Scientist: The site on this bacterial (2Fe-2S) ferredoxin domain-containing protein is mostly helical, with greasy side chains lying beside acidic ones. How does a nanobody cover the former while accommodating the charges of the latter?

The target sequence is: MARPYQKLVFVCVHGRTCPLQGSLDTCDALRQLVTLAGLRDRIRIVKSGCLAQCGHGPMVAIEPDGAWYCGVTEADAERLFEGPILNDSPLTELLYQPASSGKNVLPPDRWPIPPL

The starting nanobody is: QVQLVESGGGLAQAGGSLRLSCAASGRTDSIKVVAWFRQPPGKEREFVAAGLWRRGGGYYADSVKGRFTISRDNAKNTVYLQMNSLKPEDTAVYYCAAALRVGLDDEGRYDYWGQGTQVTVSS

Predicted complex (target, then binder):
């Protein structure tokens, strides 16, 4: 089966929490790493809508790998790129372990502060 | 702090090749991105190519894509620019630059610069 990309890397940049946790910076850093590695034709960094894991972000999901990562800040982008994205080597410290299938939303009092 | 020294410039004929080198010294493990810029006579400095410090691949300006290749020798802390199918418009002073943060073709994001090496391509 032909695919236009070897991997899609979904970075949750919408919803109520992931943007407040810095997901846009994470997305931008990953896109620059892919570009500087000359891999824009093989790896696509996708700005995604809410992944329904509010409070655990920034959330990153890698397909077709099927691995999800939580708390992925801009500072973690290089390690995520080097390990899971380039070398299929899990970044185990940030590997997401959801409490249940489907939606996993932290209570609002556990969401990132500061207040707006 | 990082020091960068370019070499390998000189005179080439159109259609020829040159290989530029950029040797890095100092705190080289702090480098994230390395790039080549050039300043043609009477023009502003322009982006040529960039890549990650320790990994293969690169990103190229459209005017050099397919003709120039950035590469490196990690053991020597040296970055190369292989310039093939040279054209008279490639005539410029070529600069090596290094950034401590990931960045693309914006010269303002580069923290360290070499002194430049002249490349002259005759018709």
């Amino acid at each position: 089966m032909a695919r236009p990309y070897q991997k899609l890397v979904f970075v949750c940049v919408h919803g109520r929490t992931c943007p407040l946790q810095g997901s846009l910076d994470t997305c931008d850093a990953l896109r620059q790493l892919v570009t500087l590695a000359g891999l824009r034709d093989r790896i696509r960094i996708v700005k995604s809508g809410c992944l329904a894991q509010c409070g655990h972000g920034p959330m990153v999901a890698i397909e077709p790998d099927g691995a999800w990562y939580c708390g992925v800040t801009e500072a973690d982008a290089e390690r995520l790129f080097e390990g899971p994205i380039l070398n299929d080597s899990p970044l185990t410290e940030l590997l997401y372990q959801p409490a249940s299938s489907g939606k996993n939303v932290l209570p609002p009092d556990r969401w990132p502060i500061p207040p707006l | 702090q990082v020091q960068l020294v370019e070499s390998g410039g000189g005179l080439a004929q159109a259609g020829g090749s040159l290989r530029l080198s950029c040797a890095a010294s100092g705190r080289t493990d702090s480098i994230k991105v390395v790039a080549w810029f050039r300043q043609p006579p009477g023009k502003e400095r322009e982006f040529v190519a960039a890549g990650l410090w320790r990994r293969g691949g690169g990103y190229y300006a459209d005017s050099v894509k397919g003709r120039f290749t950035i590469s490196r020798d990690n053991a020597k802390n040296t970055v190369y620019l292989q310039m093939n199918s040279l054209k008279p418009e490639d005539t410029a002073v070529y600069y090596c630059a290094a950034a401590l943060r990931v960045g693309l073709d914006d010269e303002g994001r580069y923290d360290y610069w070499g002194q430049g090496t002249q490349v002259t391509v005759s018709s």

Colleague: The structures are all predicted, and every verdict on binding comes from a computed assessment of their interfaces, not a measurement. Numbering runs sequentially along each chain, with no antibody scheme.

In the starting model, the binder's V33 in CDR1, L52 and Y59 in CDR2, and V102 and L104 in CDR3 gather around a target helix bearing Q32, L33, T35, L36 and A37. The binder's K32 and R55 form salt bridges with the target's E78 and E82, respectively. This design is the current lead, and each replacement is made on the lead and compared with it.

Scientist: Would a design with Y110F, in CDR3, outcompete the current lead for the target?

Colleague: No, it is predicted to lose. The binder's Y110 makes no steady target contact, yet with phenylalanine the complex can't be modelled confidently. The contacts don't explain this. The missing hydroxyl might help support the loop, but that is a guess.

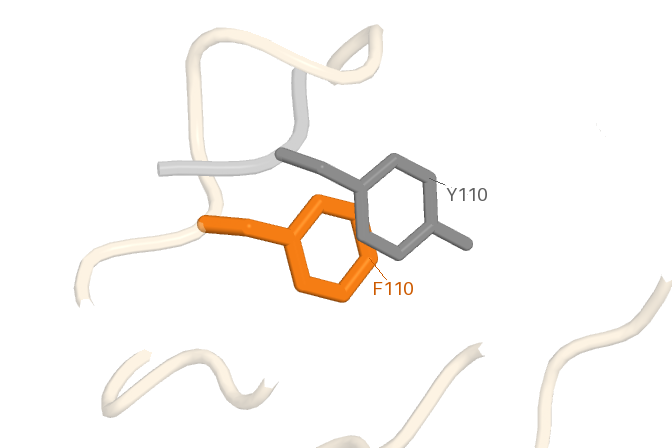
Y110F, with no target residue near enough to draw; close-ups show the old side chain in gray, the new in orange and target residues in blue. These views use one predicted model apiece and draw its polar contacts as dashes; the description keeps to bonds found in a majority of the models.

Scientist: Suppose we introduce L104Q, also in CDR3. What happens to binding?

Colleague: Predicted binding stays about the same, but the nanobody sits differently. Leucine rests against the target's Q32, T35 and L36. In the new pose, glutamine lies against the target's R44 and hydrogen-bonds to the backbone of I43 and I45, while its own backbone bonds to R40. A tie in a different pose doesn't show that glutamine can do leucine's job, and L104 stays.

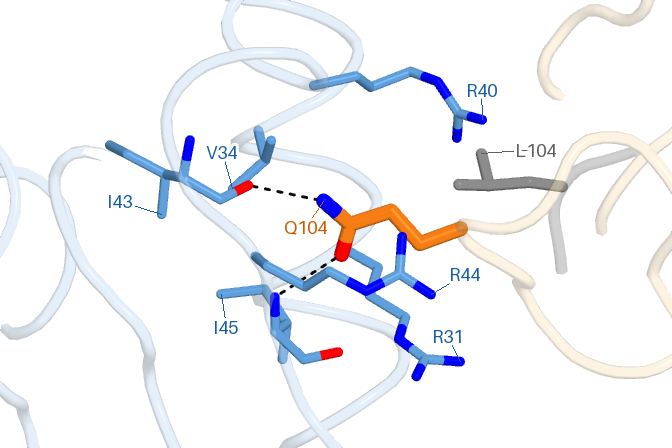
L104Q, with the old binder laid onto the new pose, near target residues R31, V34, R40, I43, R44 and I45.

Scientist: Is G57M, in CDR2, good or bad news for binding?

Colleague: Very bad news, by the prediction. The binder's G57 only grazes the target's L36 and A37, and methionine leaves no reliable docking arrangement. A light contact needn't mean spare room: the loop may depend on glycine's small size or its unusual backbone freedom.

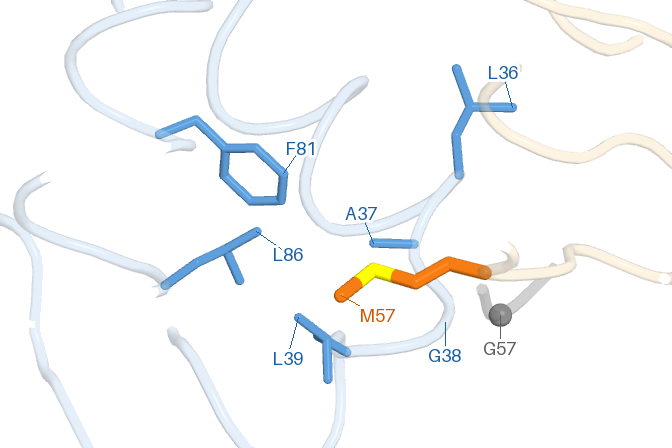
G57M laid onto the earlier design's pose, near target residues L36, A37, G38, L39, F81 and L86.

Scientist: Is the effect of G57E on affinity positive, negative or null?

Colleague: Strongly negative in the model. Glycine's slight contact with the target's L36 and A37 again gives way to an uncertain complex. Since a greasy and a charged side chain both fare poorly, I suspect the loss of glycine matters more than what replaces it.

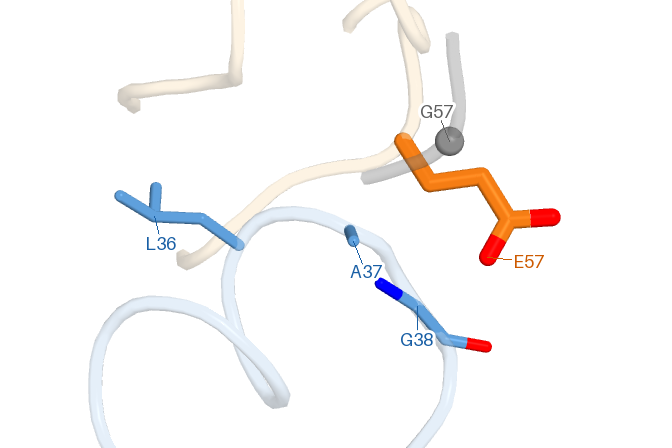
G57E beside target residues L36, A37 and G38.

Scientist: Is binding enhanced by V102H, in CDR3?

Colleague: No, it is expected to be greatly diminished. The binder's valine nestles against the target's Q32 and L33, whereas the histidine design has no dependable pose. A flat, polar ring is probably a poor partner for the aliphatic surface of L33.

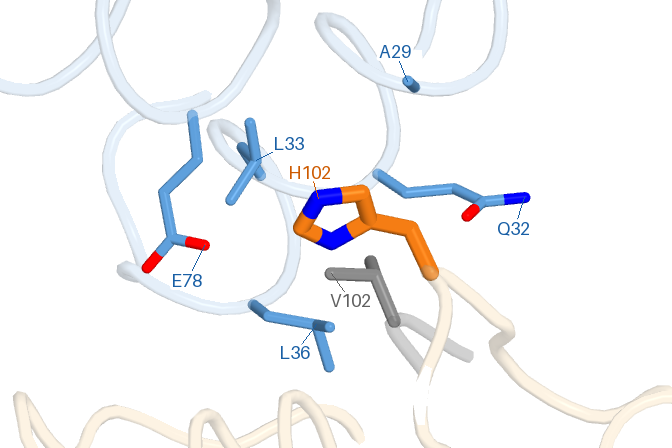
V102H among target residues A29, Q32, L33, L36 and E78.

Scientist: Is complex formation favoured or disfavoured by G51L, in CDR2?

Colleague: Heavily disfavoured, according to the prediction. The binder's G51 just brushes the target's L36, and with leucine no convincing complex emerges. The binder's V33, L52 and L104 already surround L36, so another bulky group may crowd the space that receives it.

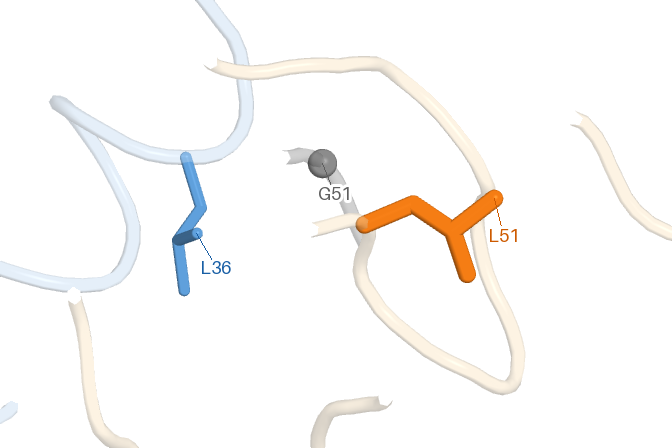
G51L next to target residue L36.

Scientist: Would V102E outcompete the current lead?

Colleague: No, it is predicted to lose by a wide margin. Valine's contacts with the target's Q32 and L33 have no trustworthy counterpart, because the pose becomes uncertain. Burying a carboxylate against L33 would mean stripping away its water, and the target's nearby E78 could add repulsion.

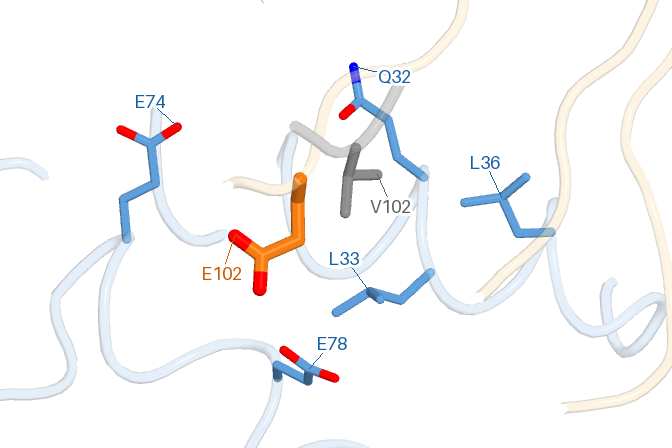
V102E with target residues Q32, L33, L36, E74 and E78.

Scientist: If we introduce G58S in CDR2, what happens to binding?

Colleague: Computed binding falls sharply. The binder's G58 skims the target's T35, L36, A37 and G38, where the helix gives way to a loop. With serine, the model can't settle on a placement. Even so small an addition may prevent the two backbones from approaching closely.

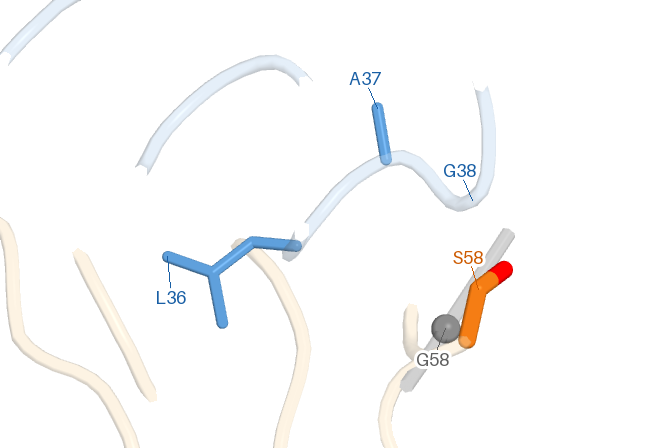
G58S beside target residues L36, A37 and G38.

Scientist: Is R55L, in CDR2, good or bad news for binding?

Colleague: Good news, as predicted binding improves. The binder's arginine lies against the target's E82 and L86 and forms a salt bridge with E82. Leucine keeps contact with E82 and meets the aromatic F81, while the binder's neighbouring R54 picks up a salt bridge to E82. The likely benefit is that the loop gains nonpolar packing and still pairs the acid. R55L enters the current lead.

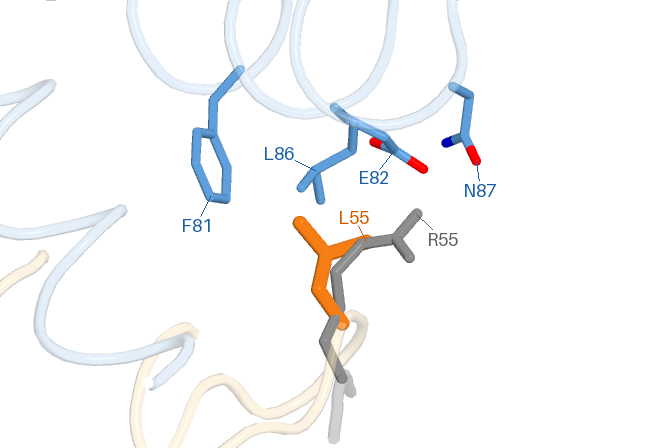
R55L among target residues F81, E82, L86 and N87.

Scientist: Is the effect of R54L, next door, positive, negative or null?

Colleague: Negative for predicted affinity. In the current lead, the binder's R54 bridges to both E78 and E82 on the target. Leucine makes no lasting contact there, and although the binder's L55 now reaches the target's L86, that apparently doesn't compensate. The same replacement thus has opposite effects at adjacent positions, probably because one faces a nonpolar patch and the other a pair of acids. R54 stays.

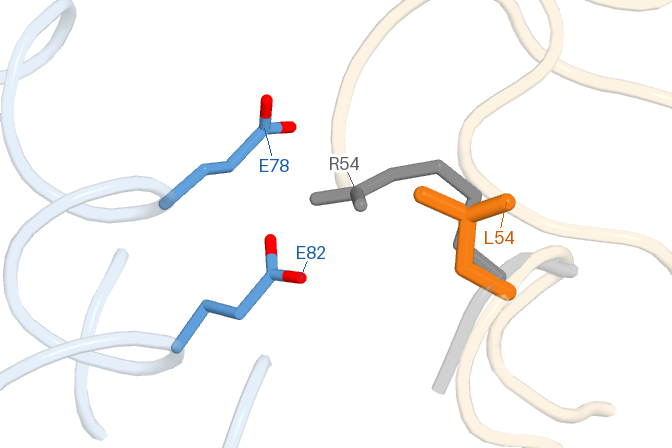
R54L opposite target residues E78 and E82.

Scientist: Is binding enhanced by G103T, in CDR3?

Colleague: Yes, the prediction has it enhanced. Glycine and threonine both make only glancing contact with the target's Q32 and L36, so the contacts don't account for the gain. A branched side chain might steady the loop between the binder's V102 and L104. The current lead now carries R55L and G103T.

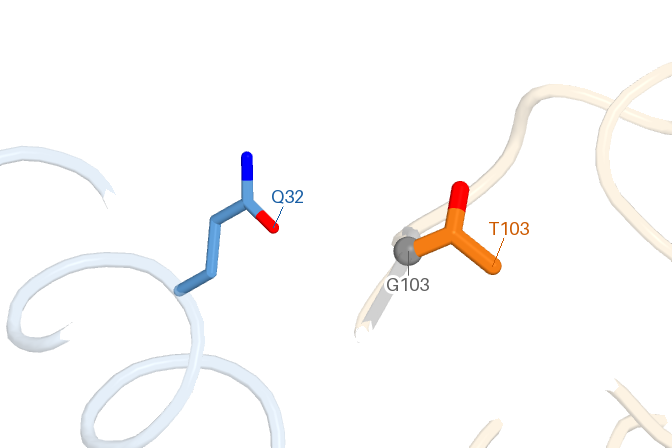
G103T near target residue Q32.

Scientist: Is complex formation favoured or disfavoured by G57S, in CDR2?

Colleague: Strongly disfavoured in the model. Where glycine lightly meets the target's L36 and A37, serine presses against A37 and hydrogen-bonds to its backbone. An added hydrogen bond is therefore no guarantee of improvement. As with methionine and glutamate, the cost may lie in disturbing a loop shape that needs glycine.

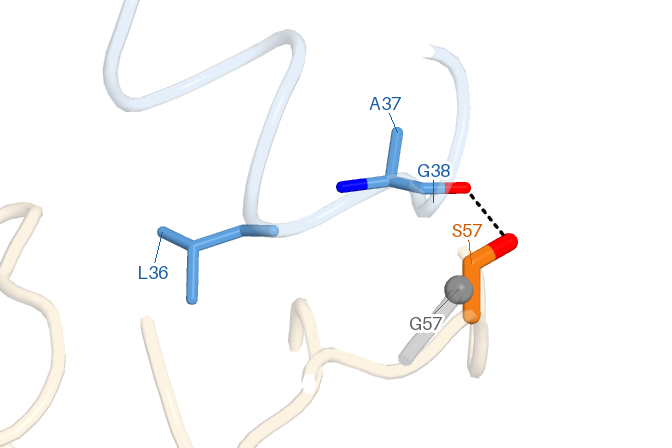
G57S alongside target residues L36, A37 and G38.

Scientist: Would L52R, in CDR2, outcompete the current lead?

Colleague: No, it is expected to fall far behind. The binder's L52 fits against the target's L33, L36 and A37, and arginine yields no credible pose. Despite the acids nearby, this particular spot is hydrocarbon, so the replacement probably sacrifices packing and forces a charge into a greasy setting.

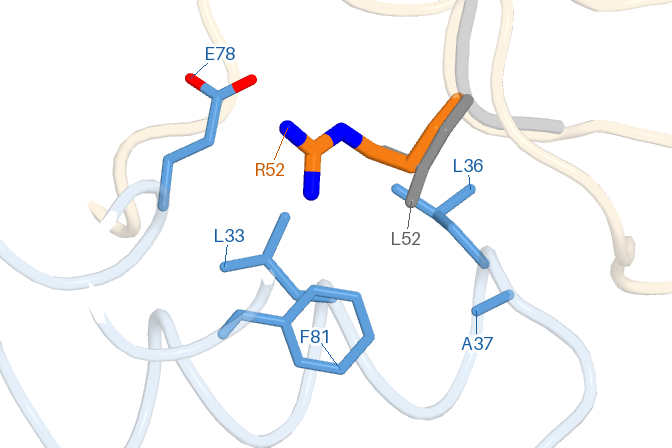
L52R laid onto the earlier design's pose, near target residues L33, L36, A37, E78 and F81.

Scientist: Suppose we introduce G58P in CDR2. What happens to binding?

Colleague: Predicted binding drops steeply. In the current lead, the binder's G58 makes a backbone-to-backbone hydrogen bond with the target's L36. With proline, the nanobody can't be placed with confidence. Proline lacks a backbone NH and restricts the chain, but serine's result suggests that merely adding a side chain is already trouble.

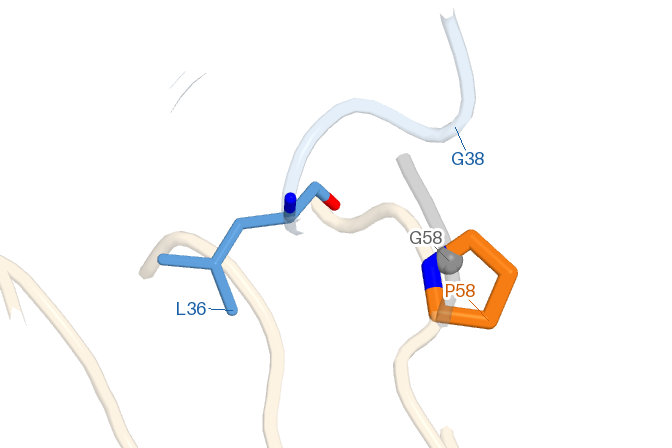
G58P near target residues L36 and G38.

Scientist: And is G58M good or bad news for binding?

Colleague: The prediction makes it very bad news. Methionine could in principle keep glycine's backbone bond to the target's L36, yet it gives no well-defined complex. Small polar, rigid and flexible nonpolar residues all do badly here, which points to a need for glycine's close approach or backbone geometry.

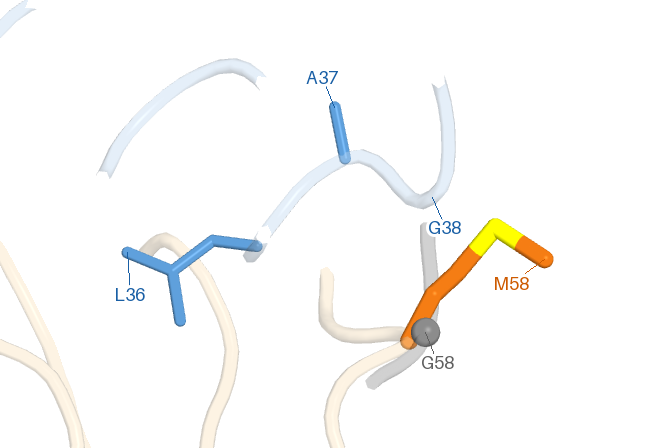
G58M beside target residues L36, A37 and G38.

Scientist: Is the effect of V102L, in CDR3, positive, negative or null?

Colleague: Positive for computed affinity. Leucine keeps valine's contacts with the target's Q32 and L33 and extends to A29, a turn earlier on the helix. Taken with histidine and glutamate, this suggests the position has room for a longer side chain, provided it is aliphatic. V102L joins the current lead.

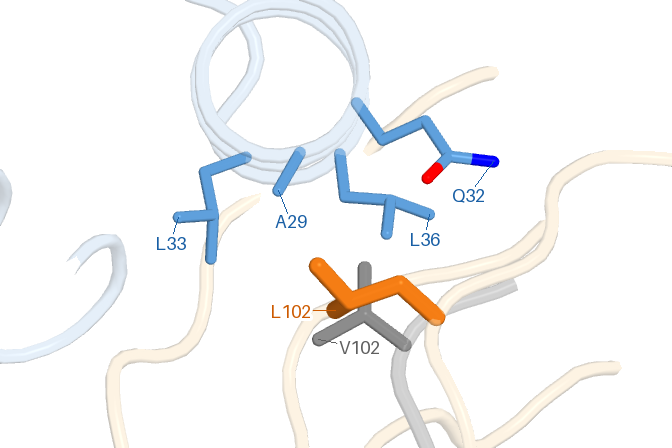
V102L against target residues A29, Q32, L33 and L36.

Scientist: Is binding enhanced by G57Q, in CDR2?

Colleague: No, it is predicted to be diminished, though less severely than with the other replacements here. Glycine's faint contact with the target's L36 and A37 becomes glutamine packing against A37. Elsewhere, the binder's K32 settles against the target's E78, while the binder's R54 loses its salt bridge to that acid. This fits the idea that a side chain at 57 disturbs the CDR2 loop, so glycine stays.

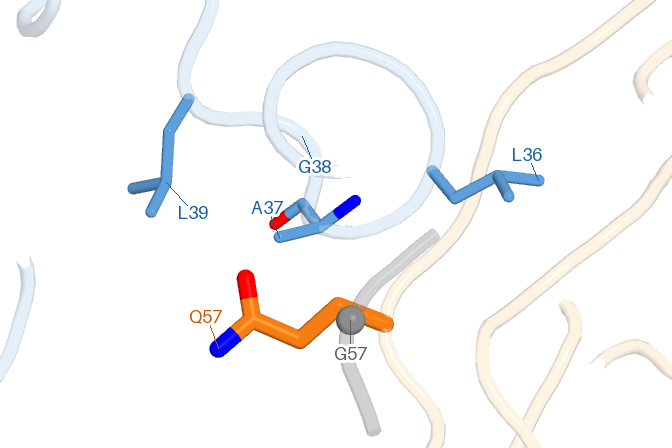
G57Q near target residues L36, A37, G38 and L39.

Scientist: Which design comes out best overall?

Colleague: The one carrying R55L, G103T and V102L. Its modelled interface is confident, and it is predicted to bind far better than the starting nanobody.

Its sequence is: QVQLVESGGGLAQAGGSLRLSCAASGRTDSIKVVAWFRQPPGKEREFVAAGLWRLGGGYYADSVKGRFTISRDNAKNTVYLQMNSLKPEDTAVYYCAAALRLTLDDEGRYDYWGQGTQVTVSS

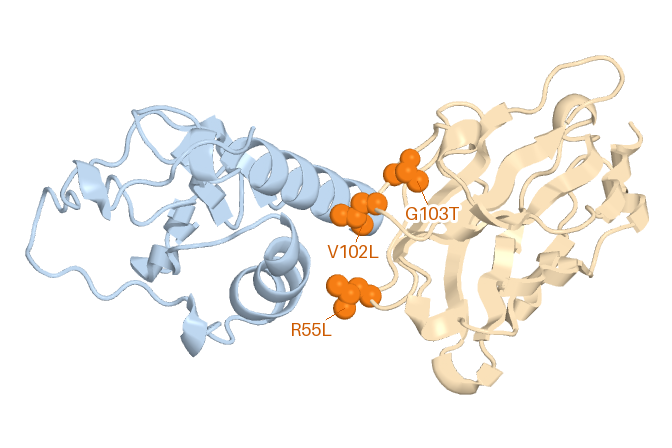
The whole final complex, with the target in pale blue, the binder in pale orange and side chains that differ from the start as orange spheres.

Scientist: What does this target want from a binder, then?

Colleague: The predictions favour a largely nonpolar grip on the helix from A29 to A37. The binder's V33, L52 and L104 enclose the target's L36, Y59 rests on T35, and leucine at 102 covers A29, Q32 and L33. Threonine at 103 helps for reasons the contacts don't reveal. At the acidic patch, they favour positive charge at binder positions 32 and 54, with lysine pairing the target's E78 and arginine both E78 and E82, while leucine at 55 meets F81. V33, K32 and Y59 are never varied, so their roles rest on modelled contacts alone.

The predictions also favour keeping the binder's Y110 and its glycines at 51, 57 and 58, the last of which bonds to the target's backbone. Avoid side chains at those glycines, a charge at 52, a polar or charged group at 102, and trading R54 for a hydrophobic residue.